# Side-chain changes in a minibinder against a polymerase nucleotidyl transferase domain

The target was a polymerase nucleotidyl transferase domain-containing protein from the Bacteroidota/Chlorobiota group.

Target sequence: MPEAHPSSEDSPASSDREIQSIRSQLREALPRLREKYAIDRLYLHGSRVREEASPESDLDVLVDFQDTMAGREVSLLDFIALKQELEELLSMEVDLGERKALRGPAGEKIQEEAESI

Starting binder: QQQDDDDDKIFDKIIKYIRDALKILRKKIRWFFANNGDDDDDDDDDDDDDDDDEELKRRIQRYVEEIYDLIEFALRLLRLRKERKR

Predicted complex (target, then binder):
Amino acid sequence: MPEAHPSSEDSPASSDREIQSIRSQLREALPRLREKYAIDRLYLHGSRVREEASPESDLDVLVDFQDTMAGREVSLLDFIALKQELEELLSMEVDLGERKALRGPAGEKIQEEAESI
Amino acid sequence: QQQDDDDDKIFDKIIKYIRDALKILRKKIRWFFANNGDDDDDDDDDDDDDDDDEELKRRIQRYVEEIYDLIEFALRLLRLRKERKR
Repeated sequence: MPEAHPSSEDSPASSDREIQSIRSQLREALPRLREKYAIDRLYLHGSRVREEASPESDLDVLVDFQDTMAGREVSLLDFIALKQELEELLSMEVDLGERKALRGPAGEKIQEEAESI
Repeated sequence: QQQDDDDDKIFDKIIKYIRDALKILRKKIRWFFANNGDDDDDDDDDDDDDDDDEELKRRIQRYVEEIYDLIEFALRLLRLRKERKR
């Protein structure tokens, strides 16, 4: 029975490659997502940006929608569709939030750590 | 037998859709109440974020109605599937 090497699962280089792969996938998809969902910008935040994530952590994503939608309000269906498409693209659970809904000191900390795609 | 497997896959997708909707709503409510319930010592007199708070309240109420519609849609699909089998 082979023994697993415990030191390899917590390597910082492995975590960096994972987040860089996520960024690359999102960057490649962003033009399509912008057109399909009227996205202005996507951001990453949370434990994966702080390099504190476990492999099973959700990916924390923030979205800005384009203001040029002439007062169009983002529906729950739009959020679900975007969330599920991101999960399909990345093969991981995505915790999607709208950046402009952040409030208070906790919201300020999230915005400070958020990194644009 | 194949139809039962397909029905289970459709039901699982509906359940995930409802779960995702509830997660999104819960996040909006948490952010809204965590900030509005916490007393902020910043008594800025020029704070008229009341319009922003009212917009957030309306958006939360709209999401609740949309989740209710999603749940009713899912229940209707389940009833229709049951009636087709008999």

All structures and binding effects described here were computed, and none was measured.

## Design 1: Arg84→Leu

Arg84, near the end of the binder's second helix, became leucine. The starting binder had no reliable placement on the target, so the arginine had no known partners.

The design performed about the same in silico. Trading a positive charge for a hydrophobic side chain left the placement unresolved, and the change was dropped.

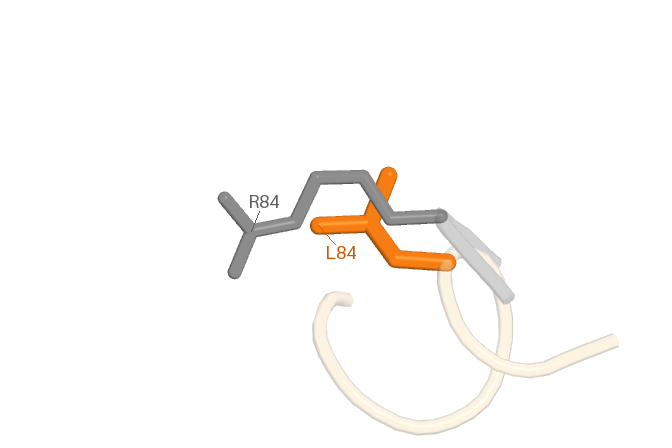
Arg84→Leu, with the old binder overlaid on the new pose and the old side chain gray, the new one orange and blue reserved for target residues, none close enough to draw here. In every panel, a dashed line is a polar contact in that particular model; some don't hold up in repeat predictions, and the text doesn't count them.

## Design 2: Asp20→Tyr

In the binder's first helix, Asp20, also without assignable contacts, gave way to a bulky aromatic tyrosine.

This design was predicted to bind worse than the start and was set aside. Its position on the target remained uncertain, so no contact could explain the decline.

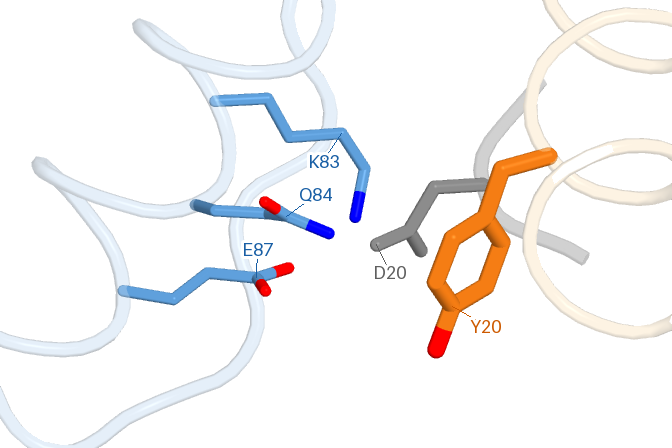
Asp20→Tyr, shown with target Lys83, Gln84 and Glu87.

## Design 3: Lys28→Ser and Arg62→Leu

These changes removed a positive charge from each binder helix, Lys28 in the first and Arg62 in the second. Neither had established partners.

Predicted binding stayed about level, and neither change was kept. With no dependable pose before or after, the result said little about what these positions needed.

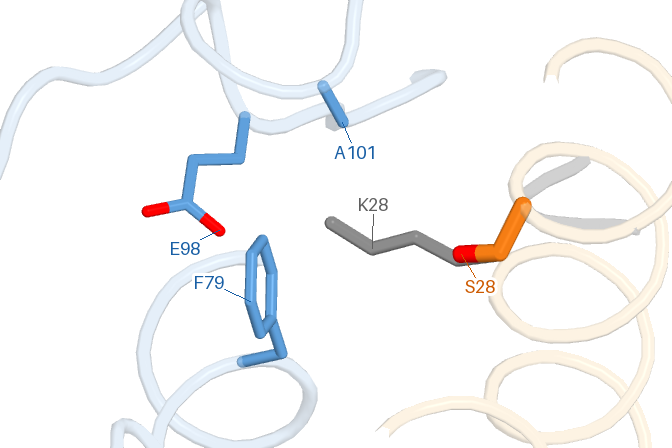
Lys28→Ser beside target Phe79, Glu98 and Ala101.

## Design 4: Tyr17→His and Asn35→Gln

Both changes fell in the binder's first helix, giving position 17 a smaller ring and position 35 a longer amide. The contacts of Tyr17 and Asn35 were unknown.

The pair underperformed the start in silico and was discarded. The model still could not place the binder convincingly, and the loss could not be traced to either change.

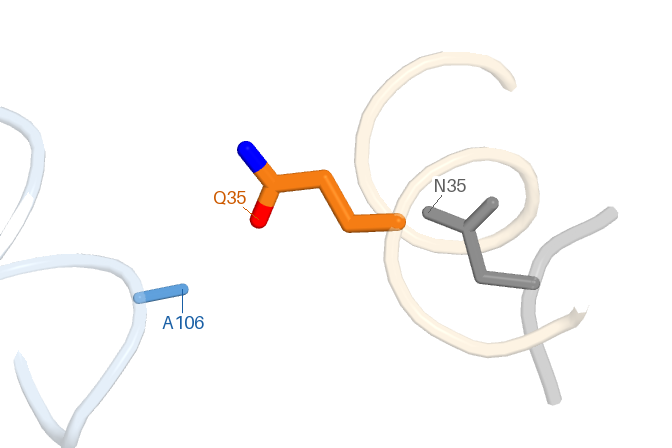
Asn35→Gln with target Ala106, the old binder superimposed on the new pose.

## Design 5: Tyr17→Gln and Ala21→Glu

Binder Tyr17 and Ala21, about a turn apart in the first helix, became glutamine and glutamate. Neither original residue had a defined contact.

The prediction was for worse binding, so the start remained the best design so far. No trustworthy pose emerged to show whether the missing ring, the added charge or both were responsible.

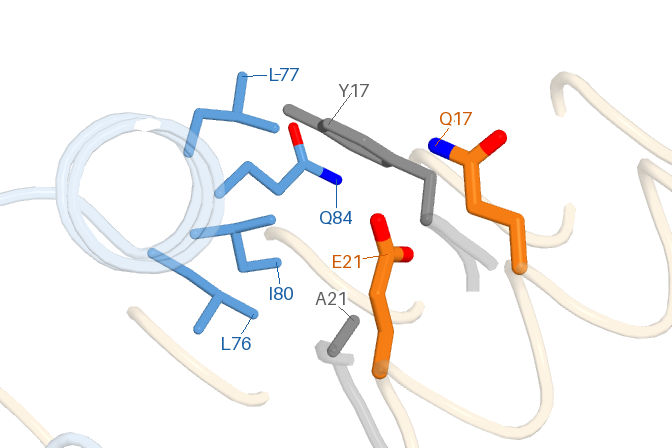
Ala21→Glu and Tyr17→Gln, with target Leu76, Leu77, Ile80 and Gln84.

## Design 6: Ala21→Gly

This change removed only the methyl group of Ala21, in the middle of the still unplaced binder's first helix.

The design outperformed the start in silico by a large margin and became the best design so far. The binder now had a credible pose, with Gly21 just grazing Leu76 and Ile80 on a target helix.

Glycine usually destabilizes a helix and offers little surface for packing, so the likely benefit was room. Even a methyl group may have held the binder's helix too far from this hydrophobic patch. The larger glutamate in design 5 fit that reading, although it had not been tested alone.

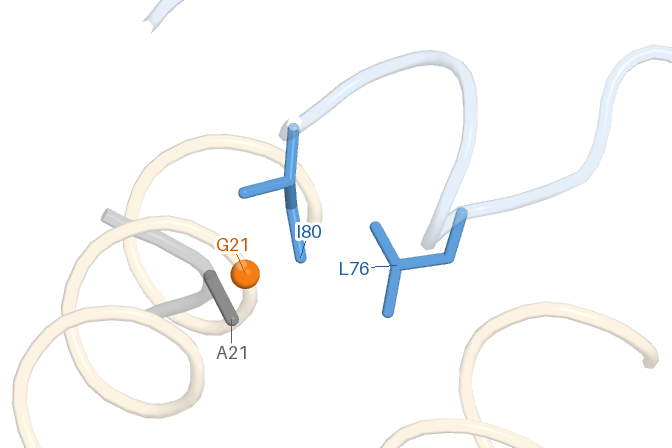
Ala21→Gly next to target Leu76 and Ile80.

## Design 7: Lys16→Met and Arg59→Met

Methionine replaced two basic residues of the Gly21 binder. Lys16, in the first helix, had only brushed target Gln84 and Glu87. Arg59, in the second, had formed a salt bridge with target Glu98 and hydrogen bonds to the backbone of target Gly71 and Arg72.

Predicted binding was far worse, and both changes were rejected. The binder lost its well-defined pose. Methionine is long and flexible but cannot supply arginine's charge or hydrogen-bond donors, which made position 59 the likelier cause, though the pairing left this unproven.

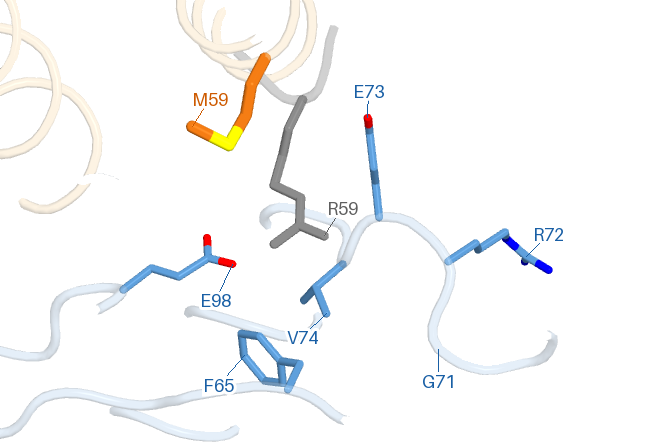
Arg59→Met among target Phe65, Gly71, Arg72, Glu73, Val74 and Glu98.

## Design 8: Phe32→Tyr

A hydroxyl was added to Phe32, a residue late in the binder's first helix that had made only glancing contact with target Ala101 and Arg103.

The design neither outperformed nor underperformed the best design so far in silico, and Phe32 stayed. Tyr32 had no persistent partner. Elsewhere, binder Asp20 gained packing against target Ile80, while binder Leu70 lost its contact with target Leu77. Position 32 appeared too peripheral for the hydroxyl to matter.

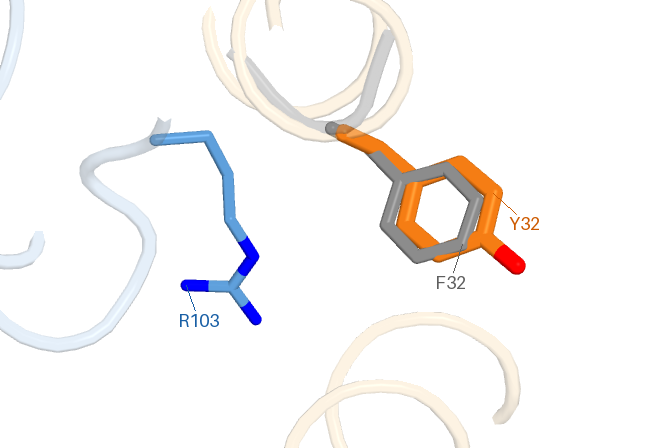
Phe32→Tyr near target Arg103.

## Design 9: Arg59→Ser and Tyr63→Lys

Two residues a turn apart in the binder's second helix were changed. Arg59 had linked target Glu98 with the backbone of Gly71 and Arg72. Tyr63 had hydrogen-bonded to the backbone of target Val74 and rested against Ser75, Leu76 and Phe79.

This design underperformed heavily in silico and was not carried forward. Neither Ser59 nor Lys63 held a lasting contact. The binder's first helix also suffered, as Tyr17, Lys28 and Trp31 lost their packing on target Gln84, Phe79 and Leu62, respectively.

Serine was probably too short to reach arginine's partners, and lysine lacked a ring to cover the hydrophobic patch. Their separate costs were unknown, but together they seemed to loosen the wider interface.

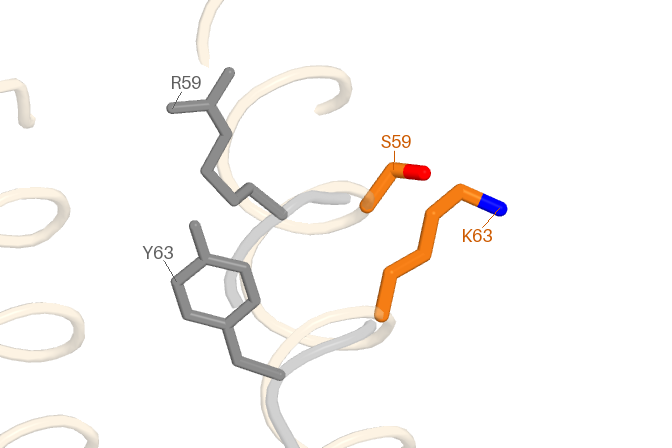
Arg59→Ser and Tyr63→Lys, with the old binder overlaid on the new pose and no target residue near enough to draw.

## Design 10: Lys28→Tyr and Asp53→Asn

Lys28, in the binder's first helix, had lain against target Phe79 and formed a salt bridge with Glu98. Asp53, early in the second helix, had formed one with target Arg103. Both were changed to neutral residues.

The pair was predicted to bind better, and it joined Gly21 in the new best design so far. Tyr28 packed against target Phe79, Glu98 and Ala101 and hydrogen-bonded to Glu98, while Asn53 hydrogen-bonded to Arg103. Binder Trp31 left target Leu62 and Gly97 and gained contacts with Arg103, Ala106 and Gly107.

Tyrosine plausibly suited this mixed surface by offering a ring to the nonpolar residues and a hydroxyl to the glutamate. Neither change was tested alone, so the credit belonged to the pair.

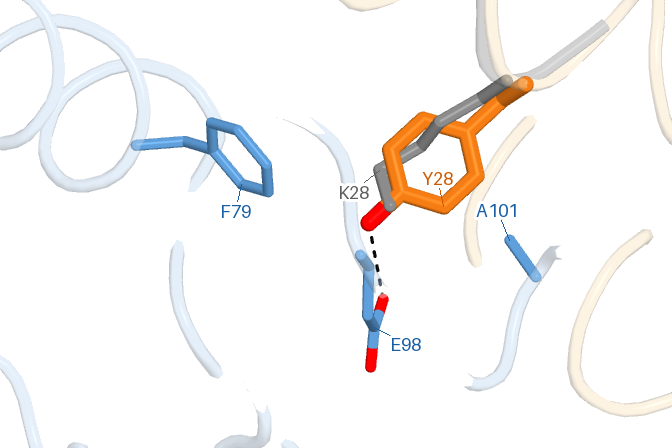
Lys28→Tyr with target Phe79, Glu98 and Ala101.

## Design 11: Asn35→Ala

Asn35, at the end of the binder's first helix, had leaned against Arg103 in a target loop. It was shortened to alanine.

Predicted binding was essentially unchanged, and Asn35 was retained. Ala35 still packed on Arg103, and binder Arg62 picked up a contact with target Glu73. The amide therefore seemed dispensable, with a methyl group enough to maintain the contact.

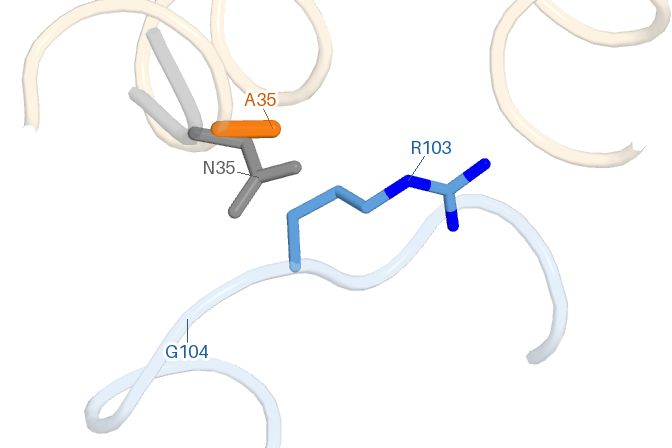
Asn35→Ala alongside target Arg103 and Gly104.

## Design 12: Glu66→Leu

Glu66, in the binder's second helix, became leucine. It had packed against target Ser75 and Leu76 and hydrogen-bonded to the backbone of Leu76 and Leu77.

In silico, the design fell far below the best design so far, and the change was rejected. Leu66 packed on both target leucines but could not make the hydrogen bonds. Binder Tyr28 also lost its packing on target Glu98, Asn53 its bond to Arg103, and Arg59 its bond to the Arg72 backbone. New contacts from binder Lys23 to target Glu93, and from Lys27 to Leu96 and Gly97, suggested that the binder had shifted.

Target Leu76 and Leu77 sat at the start of a helix, where backbone NH groups lack partners within the helix. The glutamate probably capped them. A site lined with leucines can thus still favor a polar side chain.

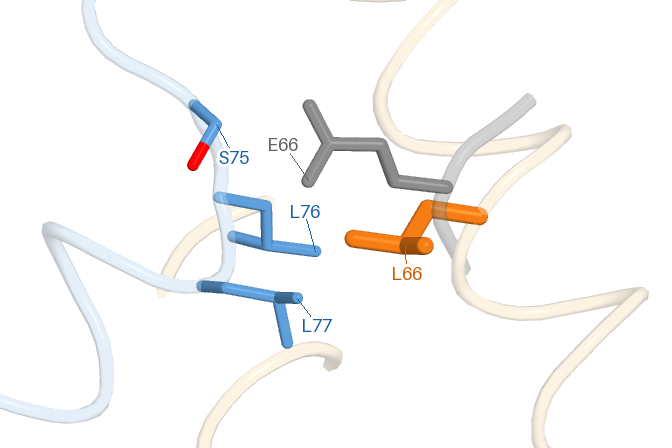
Glu66→Leu with target Ser75, Leu76 and Leu77.

## Design 13: Arg59→Glu and Glu66→Ala

In the binder's second helix, one charge was reversed and another removed. Arg59 had bonded to target Glu98 and the Arg72 backbone, while Glu66 had bonded to the backbone of target Leu76 and Leu77.

The design was predicted to bind far worse and was dropped. No reliable pose remained. Glu59 would be expected to repel target Glu98, and Ala66 could not cap the target helix, so either change or both could have caused the decline.

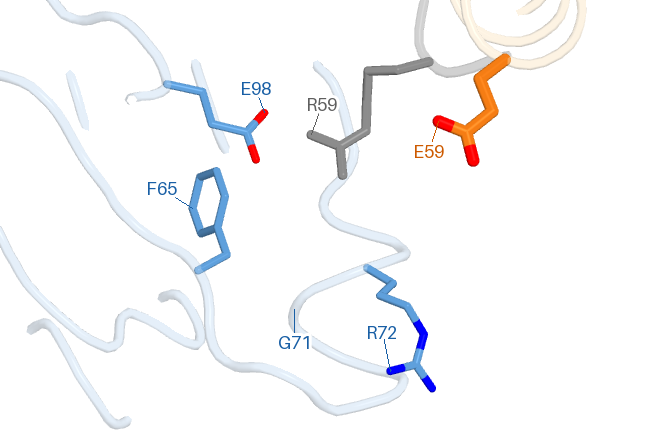
Arg59→Glu with target Phe65, Gly71, Arg72 and Glu98, the variant overlaid on the earlier design's pose.

## Design 14: Ile14→Thr and Arg58→Glu

Ile14 in the binder's first helix became threonine, and Arg58 in the second became glutamate. Neither had been in consistent contact with the target.

The computed result was about even, so the changes were not adopted. Both new residues also lacked steady partners, although binder Asp52 gained a backbone hydrogen bond with target Arg103. The charge reversal was probably tolerated because position 58, unlike its neighbor Arg59, lay outside the interface.

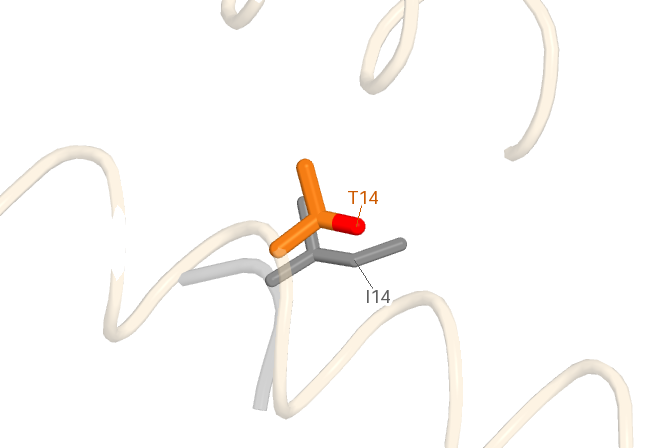
Ile14→Thr, with no target residue within drawing range.

## Design 15: Lys16→Arg

In the best design so far, Lys16 of the binder's first helix had formed a salt bridge with target Glu87 while sitting near the like-charged target Lys83. Arginine preserved its charge.

This made no appreciable difference to predicted binding, and lysine stayed. Arg16 only skimmed target Gln84, with neither the salt bridge nor the close approach to Lys83. The attraction and repulsion may have roughly canceled, or both may have been weak at this edge of the site.

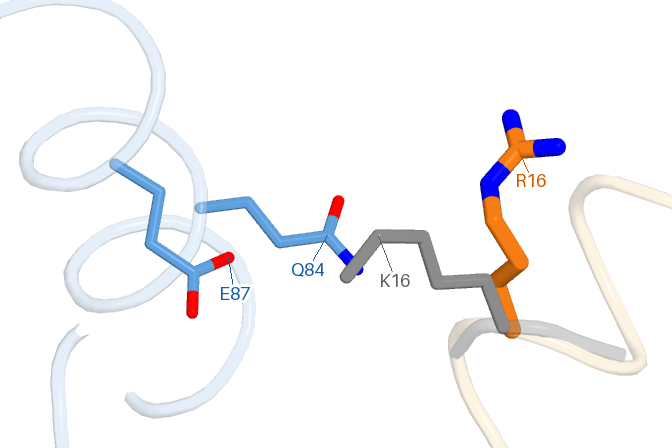
Lys16→Arg near target Gln84 and Glu87.

## Design 16: Lys16→Glu and Gly21→Asn

Both changes lay in the binder's first helix. Lys16 had paired with target Glu87 near Lys83, and Gly21 had lightly touched target Leu76 and Ile80.

The design underperformed by a wide margin in silico, and neither change was kept. The binder could no longer be placed with confidence. Asparagine probably crowded a polar group against the hydrophobic patch, consistent with design 6, but repulsion between Glu16 and target Glu87 may also have contributed.

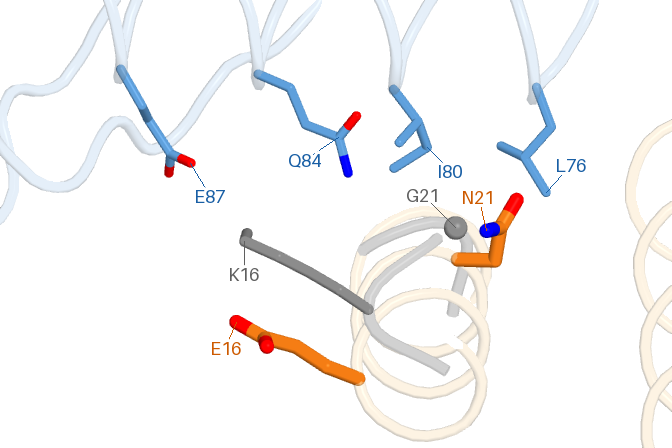
Gly21→Asn and Lys16→Glu, with target Leu76, Ile80, Gln84 and Glu87.

## Design 17: Trp31→Asn

Trp31, in the binder's first helix, had spread across target Ala101, Leu102, Arg103, Ala106, Gly107 and Ile110. It was replaced by the much smaller asparagine.

The two designs performed about equally in silico, and Trp31 remained. Asn31 still packed on target Ala101 and Leu102 and added a hydrogen bond to the Ala101 backbone, while binder Ala34 came to rest on target Arg103. These gains may have offset the lost ring, or its broad contact may have contributed less than its size suggested.

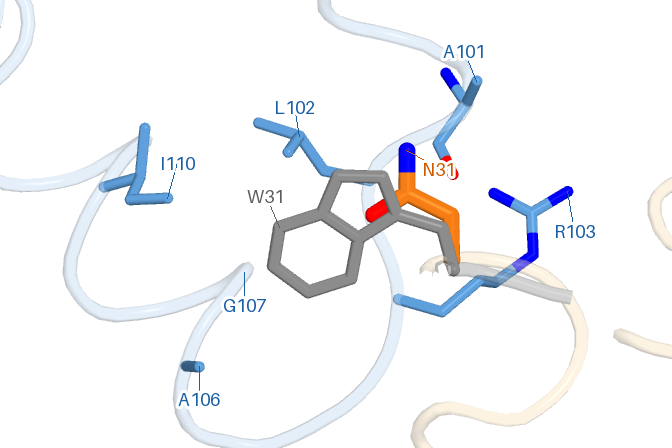
Trp31→Asn among target Ala101, Leu102, Arg103, Ala106, Gly107 and Ile110.

## The best design and what the target favored

Design 10 was the best overall, carrying Ala21→Gly, Lys28→Tyr and Asp53→Asn. It had a confidently modelled interface and was predicted to bind far better than the start.

Final binder: QQQDDDDDKIFDKIIKYIRDGLKILRKYIRWFFANNGDDDDDDDDDDDDDDDNEELKRRIQRYVEEIYDLIEFALRLLRLRKERKR

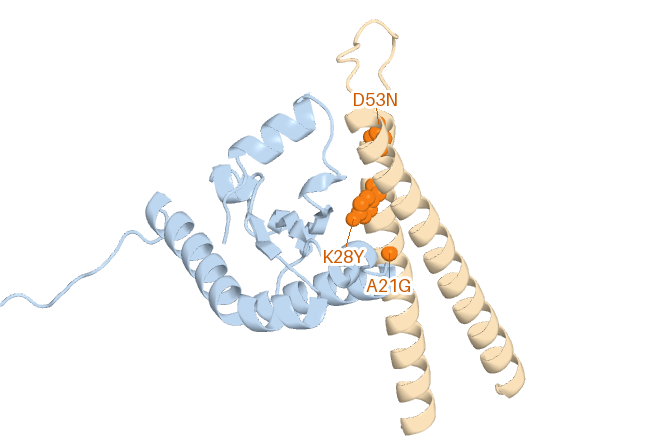
The whole final complex, with the target pale blue, the binder pale orange and the side chains that differ from the start as orange spheres.

The predictions favored a close fit over the target's hydrophobic Leu76, Leu77, Phe79 and Ile80. Glycine at binder position 21 apparently allowed this, while binder Tyr17, Ile24, Tyr63 and Ile67 supplied packing.

Around that patch, they favored specific polar partners. The clearest was glutamate at binder position 66, accepting hydrogen bonds from the start of the target helix. Arginine at 59, reaching target Glu98 and the Arg72 backbone, and tyrosine at 63, reaching the Val74 backbone, also looked important, though they were only changed in pairs. Tyr28 and Asn53 together were preferred opposite target Phe79, Glu98, Ala101 and Arg103.

Binder positions 14, 31, 32, 35 and 58 tolerated the changes tried, and position 16 accepted either lysine or arginine. The things to avoid, according to the predictions, were any side chain larger than glycine's at 21, loss of the hydrogen-bond acceptor at 66 and, less certainly, replacement of Arg59 or Tyr63.